# Mutating a minibinder against a Serratia OmpR/PhoB-type domain-containing protein

Target, an OmpR/PhoB-type domain-containing protein from Serratia: MKILLIDGFTKALSCKNKKVFLTDKEFLLFEYISSRRCGDNIPVSEIISHVWCGREAAIGRLNISQLIFRLRRKLELLDNAAKITFSMLNGISFSFLEKCIVLRNPYIFSFLTILIP

Starting binder: DENLHVHFQGPPSEEGLQLARKAIHARLLAMLRRAKSPERRAEIRKMIREFNEEMEEILEEFRAQQ

The predicted pose of the binder on its target:
């Protein structure tokens, strides 16, 4: 079991004495996919709208692939805590590779619900 | 088998992390209270031990960085 700290104030992820800082887009992507049910596929159009709101028409496969690649690299630095599956057809899915307790501090959504098991 | 998600208020702080620890501990105790089989109860007791150990490491790391 691992504890993952998601700090929305600094856009930092921390796990097991390791810490990475995300860019704005990396954090928007990670926060969105990690808050959804594990294994659910999220359509590409939904990801584009969330991460690139207002600029959707300019966003193609390469932009999404590069963002996912950068996020995966940072997750590898956190001891490979999670896996991202991506295709243009099926969209994005996210899963933790072992059981996690997720401590969330999303500045924008501080009044949002506490997740219940 | 879903992962637990717990919010805490504001930037990371010792007080905020201690409140999150208490909330998670209470949820784990509630899970233990609902569990009926000895195997499931032993699993949850193991989770509580591991959680407490990990939280102490997080708190020590946080204090060392202040």
């Amino acid at each position: 079991m691992k504890i993952l700290l998601i700090d929305g104030f600094t856009k930092a992820l921390s796990c097991k004495n390791k810490k990475v800082f995300l860019t704005d887009k990396e954090f928007l992507l990670f926060e969105y996919i990690s808050s959804r049910r594990c294994g659910d596929n999220i359509p590409v159009s939904e990801i584009i709208s969330h991460v690139w709101c207002g600029r959707e028409a300019a966003i193609g496969r390469l932009n999404i692939s590069q963002l996912i690649f950068r996020l995966r690299r940072k997750l590898e630095l956190l001891d490979n805590a999670a896996k991202i599956t991506f295709s243009m057809l099926n969209g994005i899915s996210f899963s933790f590779l072992e059981k996690c307790i997720v401590l969330r501090n999303p500045y924008i959504f501080s009044f949002l619900t506490i997740l219940i098991p | 088998d879903e992962n637990l998600h717990v919010h805490f208020q504001g930037p990371p702080s010792e007080e905020g992390l201690q409140l999150a620890r208490k909330a998670i501990h209470a949820r784990l105790l509630a899970m233990l209270r609902r569990a009926k089989s000895p195997e499931r109860r032993a699993e949850i007791r193991k989770m509580i031990r591991e959680f407490n150990e990990e939280m102490e490491e997080i708190l020590e790391e946080f204090r060392a960085q202040q």

Every structure and effect described here was computed by prediction, and none was measured.

## The binder's N-terminal segment and helices

The first mutant had isoleucine in place of binder Leu4, a change that seemed to do nothing for predicted binding. Neither version docked convincingly, so the starting binder remained the reference, the best design so far.

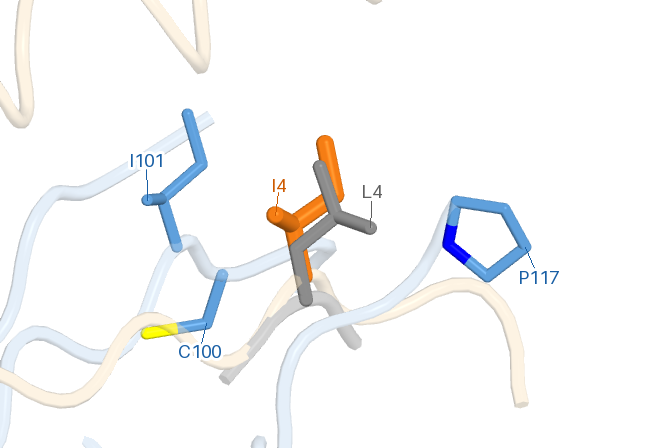
Isoleucine in place of Leu4 near target Cys100 and Ile101, with old side chains gray, new ones orange and target residues blue. Each close-up shows one of several predicted models, with close polar atoms joined by dashes; the text follows the consensus of the predictions, so the two can differ.

With tyrosine in place of both Phe51 and Glu54 in the binder's second helix, the mutant was predicted to bind more weakly than the reference. There was still no reliable pose to explain why.

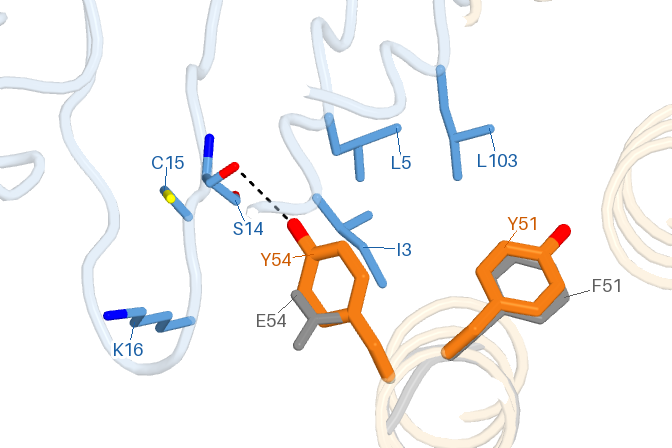
Tyrosines in place of Phe51 and Glu54 near target Ile3, Leu5 and Lys16, with the old binder laid onto the new pose.

Predicted affinity with leucine in place of Phe8 and methionine in place of Pro12 turned out far higher. A definite pose appeared: binder Leu8 lay against target Arg104 and hydrogen-bonded to it backbone to backbone, while binder Met12 rested on target Asp7. More flexible side chains may have let this loop settle beside the target's strand, though neither mutation was tested alone. Both entered the reference.

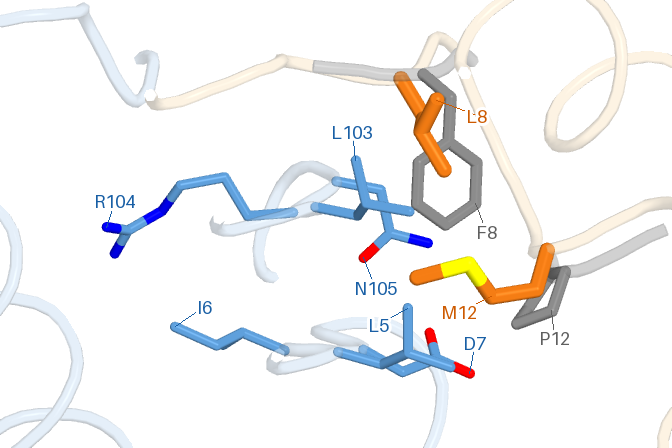
Leucine in place of Phe8 and methionine in place of Pro12, with target Asp7, Leu103 and Arg104.

Tryptophan in place of Leu8, tyrosine in place of Gly10, phenylalanine in place of Leu17 and methionine in place of Ile24 together seemed to hurt modelled binding badly. The pose became unreliable. Previously, binder Leu8 had paired with target Arg104, Gly10 had hydrogen-bonded to the backbone of target Asn105, and Ile24 had leaned on target Ile101. Crowding by the new aromatic rings was plausible, but no single mutation could be blamed.

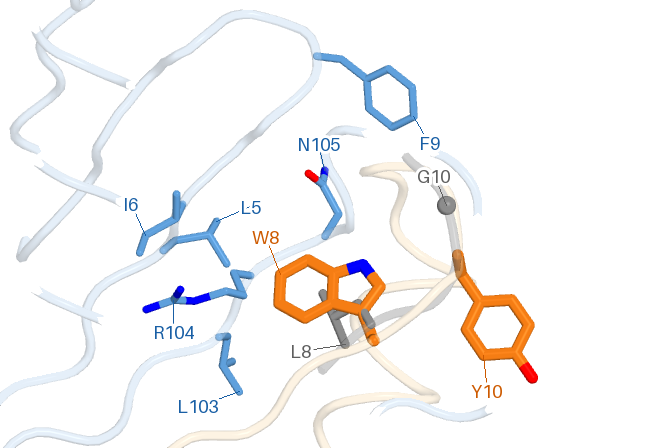
Tryptophan in place of Leu8 and tyrosine in place of Gly10, with target Phe9, Arg104 and Asn105.

## Around the target's N-terminus

The mutant with arginine in place of Asp1 and methionine in place of Glu50 was expected to bind more weakly than the reference. Binder Asp1 had touched target Cys38, whereas arginine found no lasting partner. Binder Glu50 had hydrogen-bonded to the backbone of target Met1, which the new methionine only grazed. Either loss could have mattered.

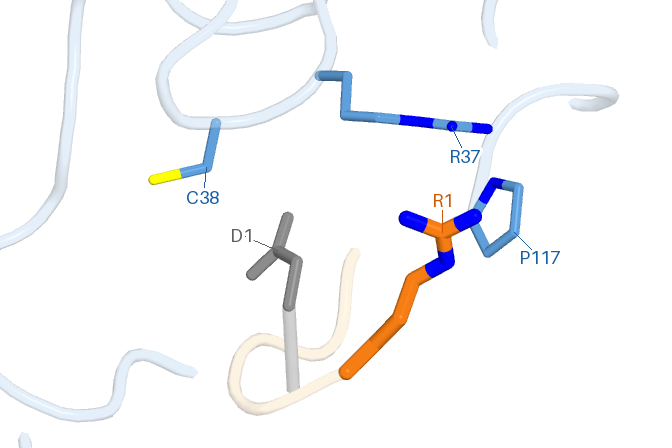
Arginine in place of Asp1, with target Arg37 and Cys38.

Predicted affinity with valine in place of Ile58 came out higher. Isoleucine had contacted target Ile3, while valine reached both target Ile3 and Leu5, suggesting that the smaller side chain let the second helix sit better on this hydrophobic patch. Binder Glu54 traded contacts with target Lys2 and Ile3 for a salt bridge to target Lys16, and binder Gln65 hydrogen-bonded to target Lys19. Binder Arg40 also no longer sat near the like-charged target Lys99. Val58 was carried forward.

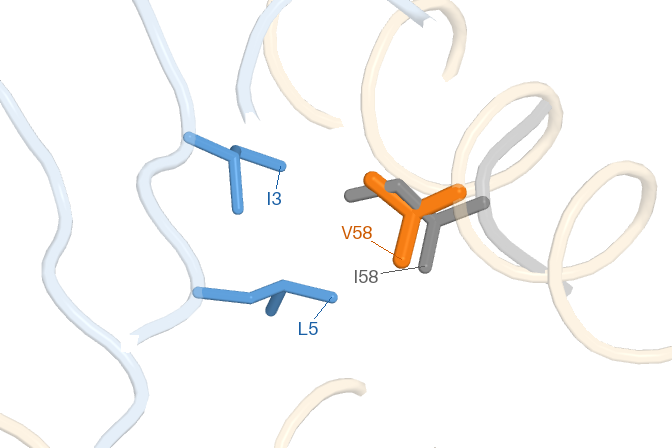
Valine in place of Ile58, with target Ile3 and Leu5.

## Along the target's Cys100 to Asn105 stretch and beside it

Valine in place of Pro11, with serine in place of Glu57, seemed to hurt predicted binding. Valine met target Phe9 as proline had, and serine hydrogen-bonded to target Asn17, which glutamate had only brushed. Those contacts did not explain the drop, although losing proline's rigidity might have.

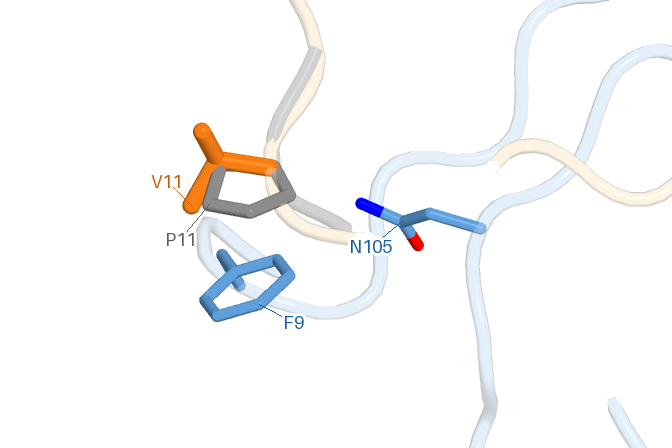
Valine in place of Pro11, with target Phe9 and Asn105.

The next mutant had isoleucine in place of Leu4, valine in place of His5, proline in place of His7 and threonine in place of Lys36, and was predicted to bind far more weakly than the reference. Binder Ile4 kept its backbone bonds and added contact with target Ile101. Binder Val5 lay on target Val102 and Arg104, without histidine's hydrogen bond to the latter, and binder residue 36 had no stable partner either way. Binder Pro7 lost most of histidine's contact with target Arg104. It was a natural suspect, since proline lacks a backbone NH and fits strands poorly.

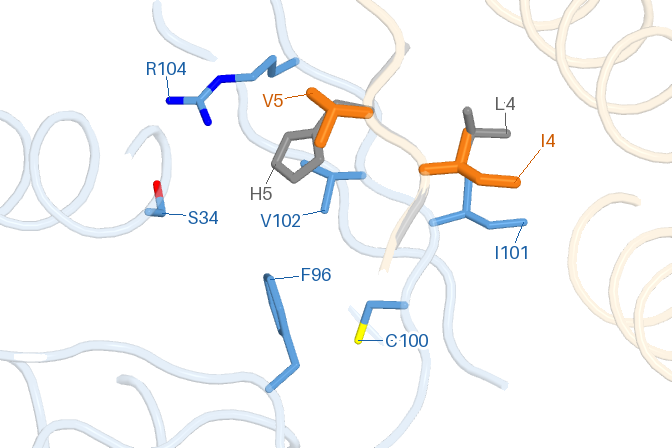
Isoleucine in place of Leu4 and valine in place of His5, with target Ile101, Val102 and Arg104.

Modelled affinity with methionine in place of Leu4 and leucine in place of His5 turned out lower. Methionine preserved the backbone bonds to target Cys100 and Val102 and picked up target Ile101. Leucine stayed on target Val102 and swapped the hydrogen bond to target Arg104 for packing, while binder Glu2 gained a salt bridge to target Lys99. The contacts gave no clear reason for the decline.

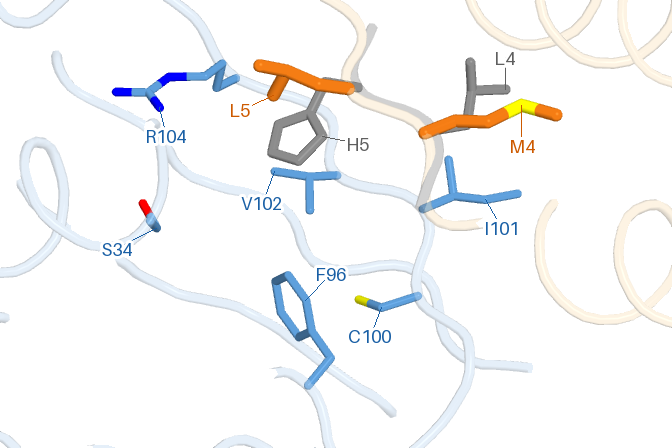
Methionine in place of Leu4 and leucine in place of His5, with target Ile101, Val102 and Arg104.

Isoleucine in place of Gly10, with serine in place of Glu57, appeared to do major harm to predicted binding. Binder Ile10 still bonded to the backbone of target Asn105 and added contacts with target Leu103 and Arg104, while binder Ser57 only skimmed target Asn17. Farther along, however, binder Asn3 lost its hold on target Phe96 and Cys100. Glycine can adopt backbone angles that isoleucine cannot, so the loop may have rearranged at the strand's expense.

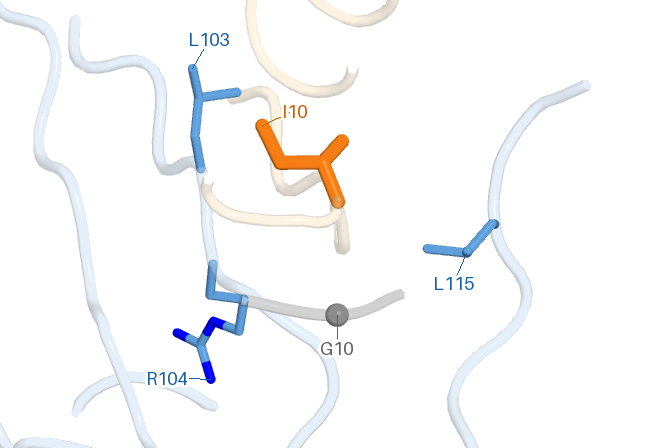
Isoleucine in place of Gly10 near target Leu103 and Arg104, with the old binder laid onto the new pose.

## The patch around target Ile3 and Ile101

With lysine in place of Phe51 and arginine in place of Glu61, the mutant was expected to bind far more weakly than the reference, and it had no trustworthy pose. Binder Phe51 had covered target Met1, Ile3 and Ile101, whereas binder Glu61 had hardly reached target Asn17. Putting a charge into that greasy patch was the likelier cause.

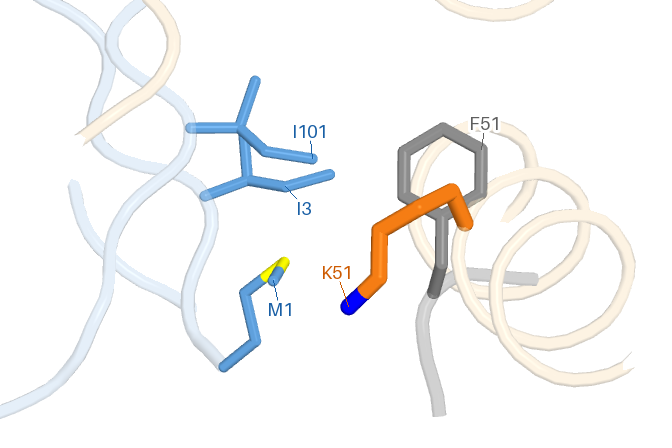
Lysine in place of Phe51, with target Met1, Ile3 and Ile101.

Predicted affinity with isoleucine in place of Leu4, glycine in place of Ala20, arginine in place of Met31 and glutamate in place of Gln65 turned out higher. Binder Ile4 gained packing on target Ile101 and kept its backbone bond to target Val102, though not to Cys100. Binder Glu65 turned a hydrogen bond with target Lys19 into a salt bridge. Binder residues 20 and 31 made little or no contact before or after, but binder Leu8 and Met12 now reached target Leu103. Credit could not be divided, and all four mutations joined the reference.

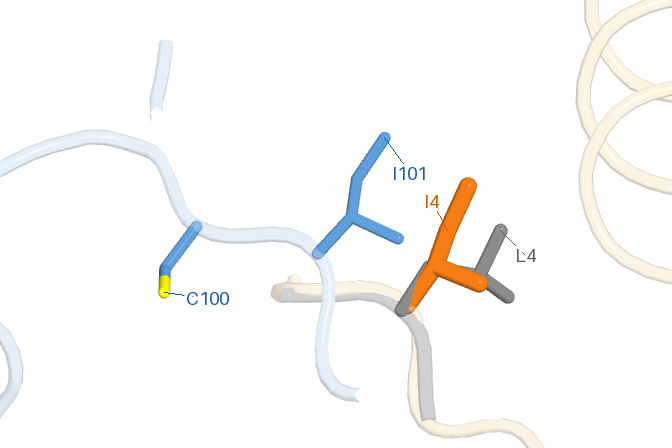
Isoleucine in place of Leu4, with target Cys100 and Ile101.

## The binder's strand and its flanking loops

Proline in place of His7, with valine in place of Ala23, seemed to hurt modelled binding. Binder residue 23 had no steady partner in either form, while proline again withdrew from target Arg104. Binder Met12 also let go of target Leu103 and Arg104, and the binder's salt bridge to target Lys16 disappeared. This strengthened the suspicion that proline distorted the strand.

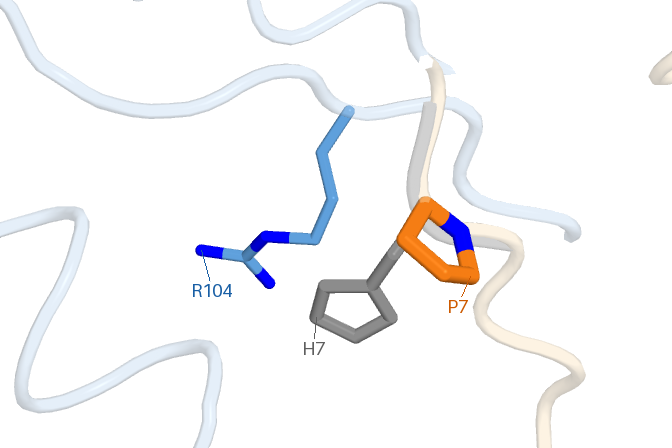
Proline in place of His7, with target Arg104.

A mutant with aspartate in place of Asn3, valine in place of both Leu8 and Gln9, and lysine in place of Glu65 was predicted to bind far more weakly than the reference. Binder Asp3 touched target Phe96 but lost asparagine's hydrogen bond to the backbone of target Cys100. The shorter Val8 kept its backbone pairing yet no longer reached target Leu103, and Val9 gave up faint contacts with target Phe9 and Pro106. Reversing the charge at binder residue 65 removed the salt bridge to target Lys19. These losses may have added up.

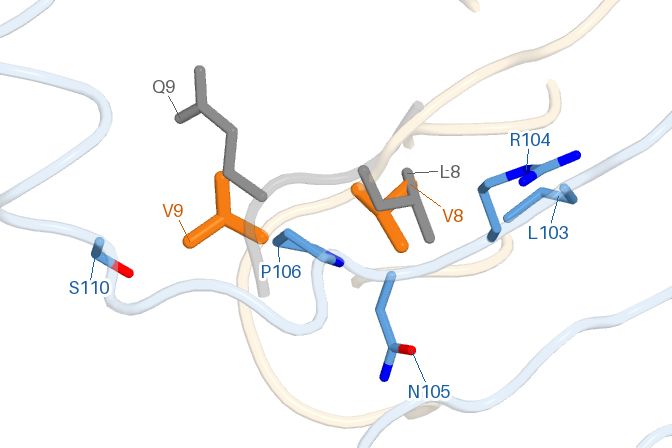
Valines in place of Leu8 and Gln9, with target Leu103, Arg104 and Pro106.

Computed affinity with valine in place of His5 and arginine in place of Lys22 came out higher. Histidine had by now been contacting only target Val102, whereas valine lay against both target Val102 and Arg104. Binder Asn3 gained a hydrogen bond to the backbone of target Leu97, and binder Met47 met target Met1. Since binder residue 22 had no lasting target contact, valine was the likelier contributor. Its branched side chain favors strands, which might explain why it fared better here than leucine had. Both mutations were kept.

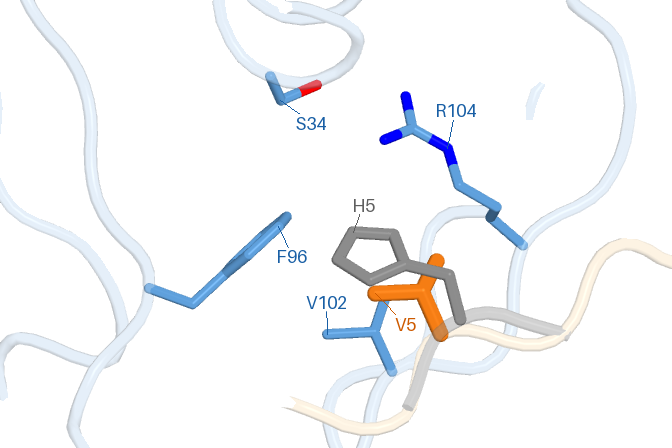
Valine in place of His5, with target Val102 and Arg104.

Phenylalanine in place of Asn3, with alanine in place of Val6, seemed to damage predicted binding severely. The ring settled on target Cys38 and Phe96 but could not replace asparagine's hydrogen bonds to the backbone of target Leu97 and Cys100. Alanine stayed paired with target Val102 and Arg104 yet lost valine's packing on target Leu103. Backbone pairing alone was apparently not enough.

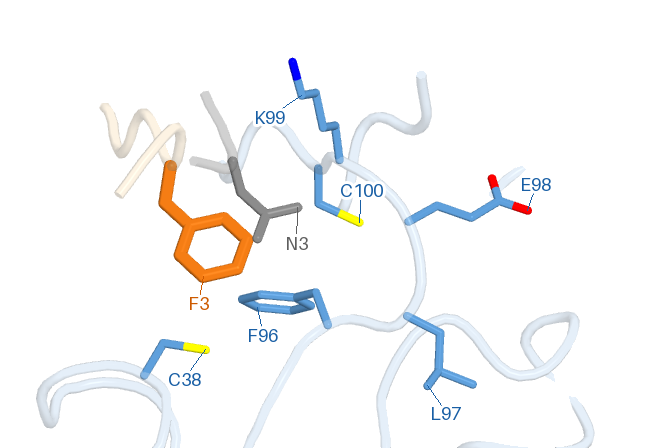
Phenylalanine in place of Asn3, with target Cys38, Phe96, Leu97 and Cys100.

With isoleucine in place of His7, the mutant was predicted to bind far more weakly than the reference. Isoleucine still contacted target Arg104, but the pose shifted: binder Asn3 lost its bond to target Leu97, and binder Met12 left target Arg104. As this was a lone mutation, position 7 clearly mattered in the model. Histidine's flat, polar ring may have suited the arginine better than either isoleucine or proline.

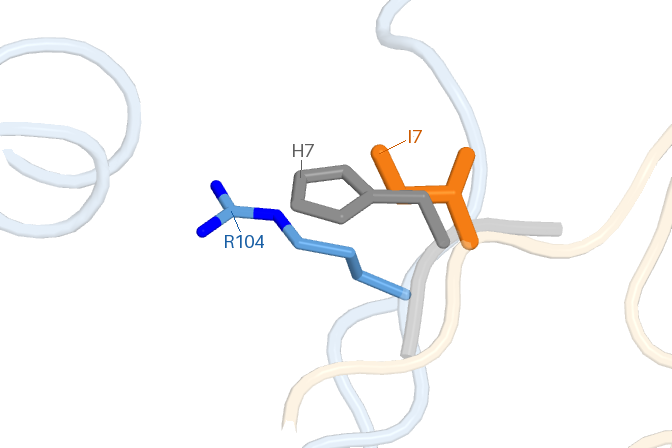
Isoleucine in place of His7, with target Arg104.

## What this target wants from a binder

The best design was the mutant that introduced Val5 and Arg22, which had a confidently modelled interface and was predicted to bind far better than the start.

Final binder: DENIVVHLQGPMSEEGLQLGRRAIHARLLARLRRAKSPERRAEIRKMIREFNEEMEEVLEEFRAEQ

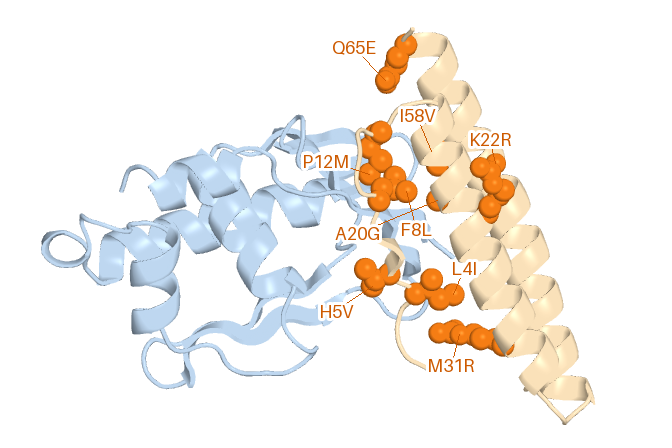
The whole final complex, with the target pale blue, the binder pale orange and side chains that differ from the start as orange spheres.

The predictions favored a binder strand paired with the backbone of target Val102 and Arg104. Branched hydrophobic side chains suited binder positions 4 to 6, with Ile4 on target Ile101, Val5 on target Val102 and Arg104, and Val6 on target Leu103. Polar residues flanked them: binder Asn3 bonded to the backbone of target Leu97 and Cys100, and His7 lay against target Arg104. In the following loop, binder Leu8 and Met12 covered target Leu103, Gly10 bonded to target Asn105, and Pro11 met target Phe9.

The models also favored hydrophobic cover for target Met1, Ile3 and Ile101, centered on binder Phe51 and supported by Ile24, Met47 and Met55. Valine was preferred to isoleucine at binder position 58, although neither its contacts nor the salt bridges to target Lys16 and Lys19 featured in the final interface.

The predictions argued most directly against isoleucine at binder position 7. On weaker evidence from combined mutations, they also disfavored proline there, replacing Asn3 or Gly10, shrinking Val6 or Leu8, an aromatic ring at position 8, and a charge at position 51.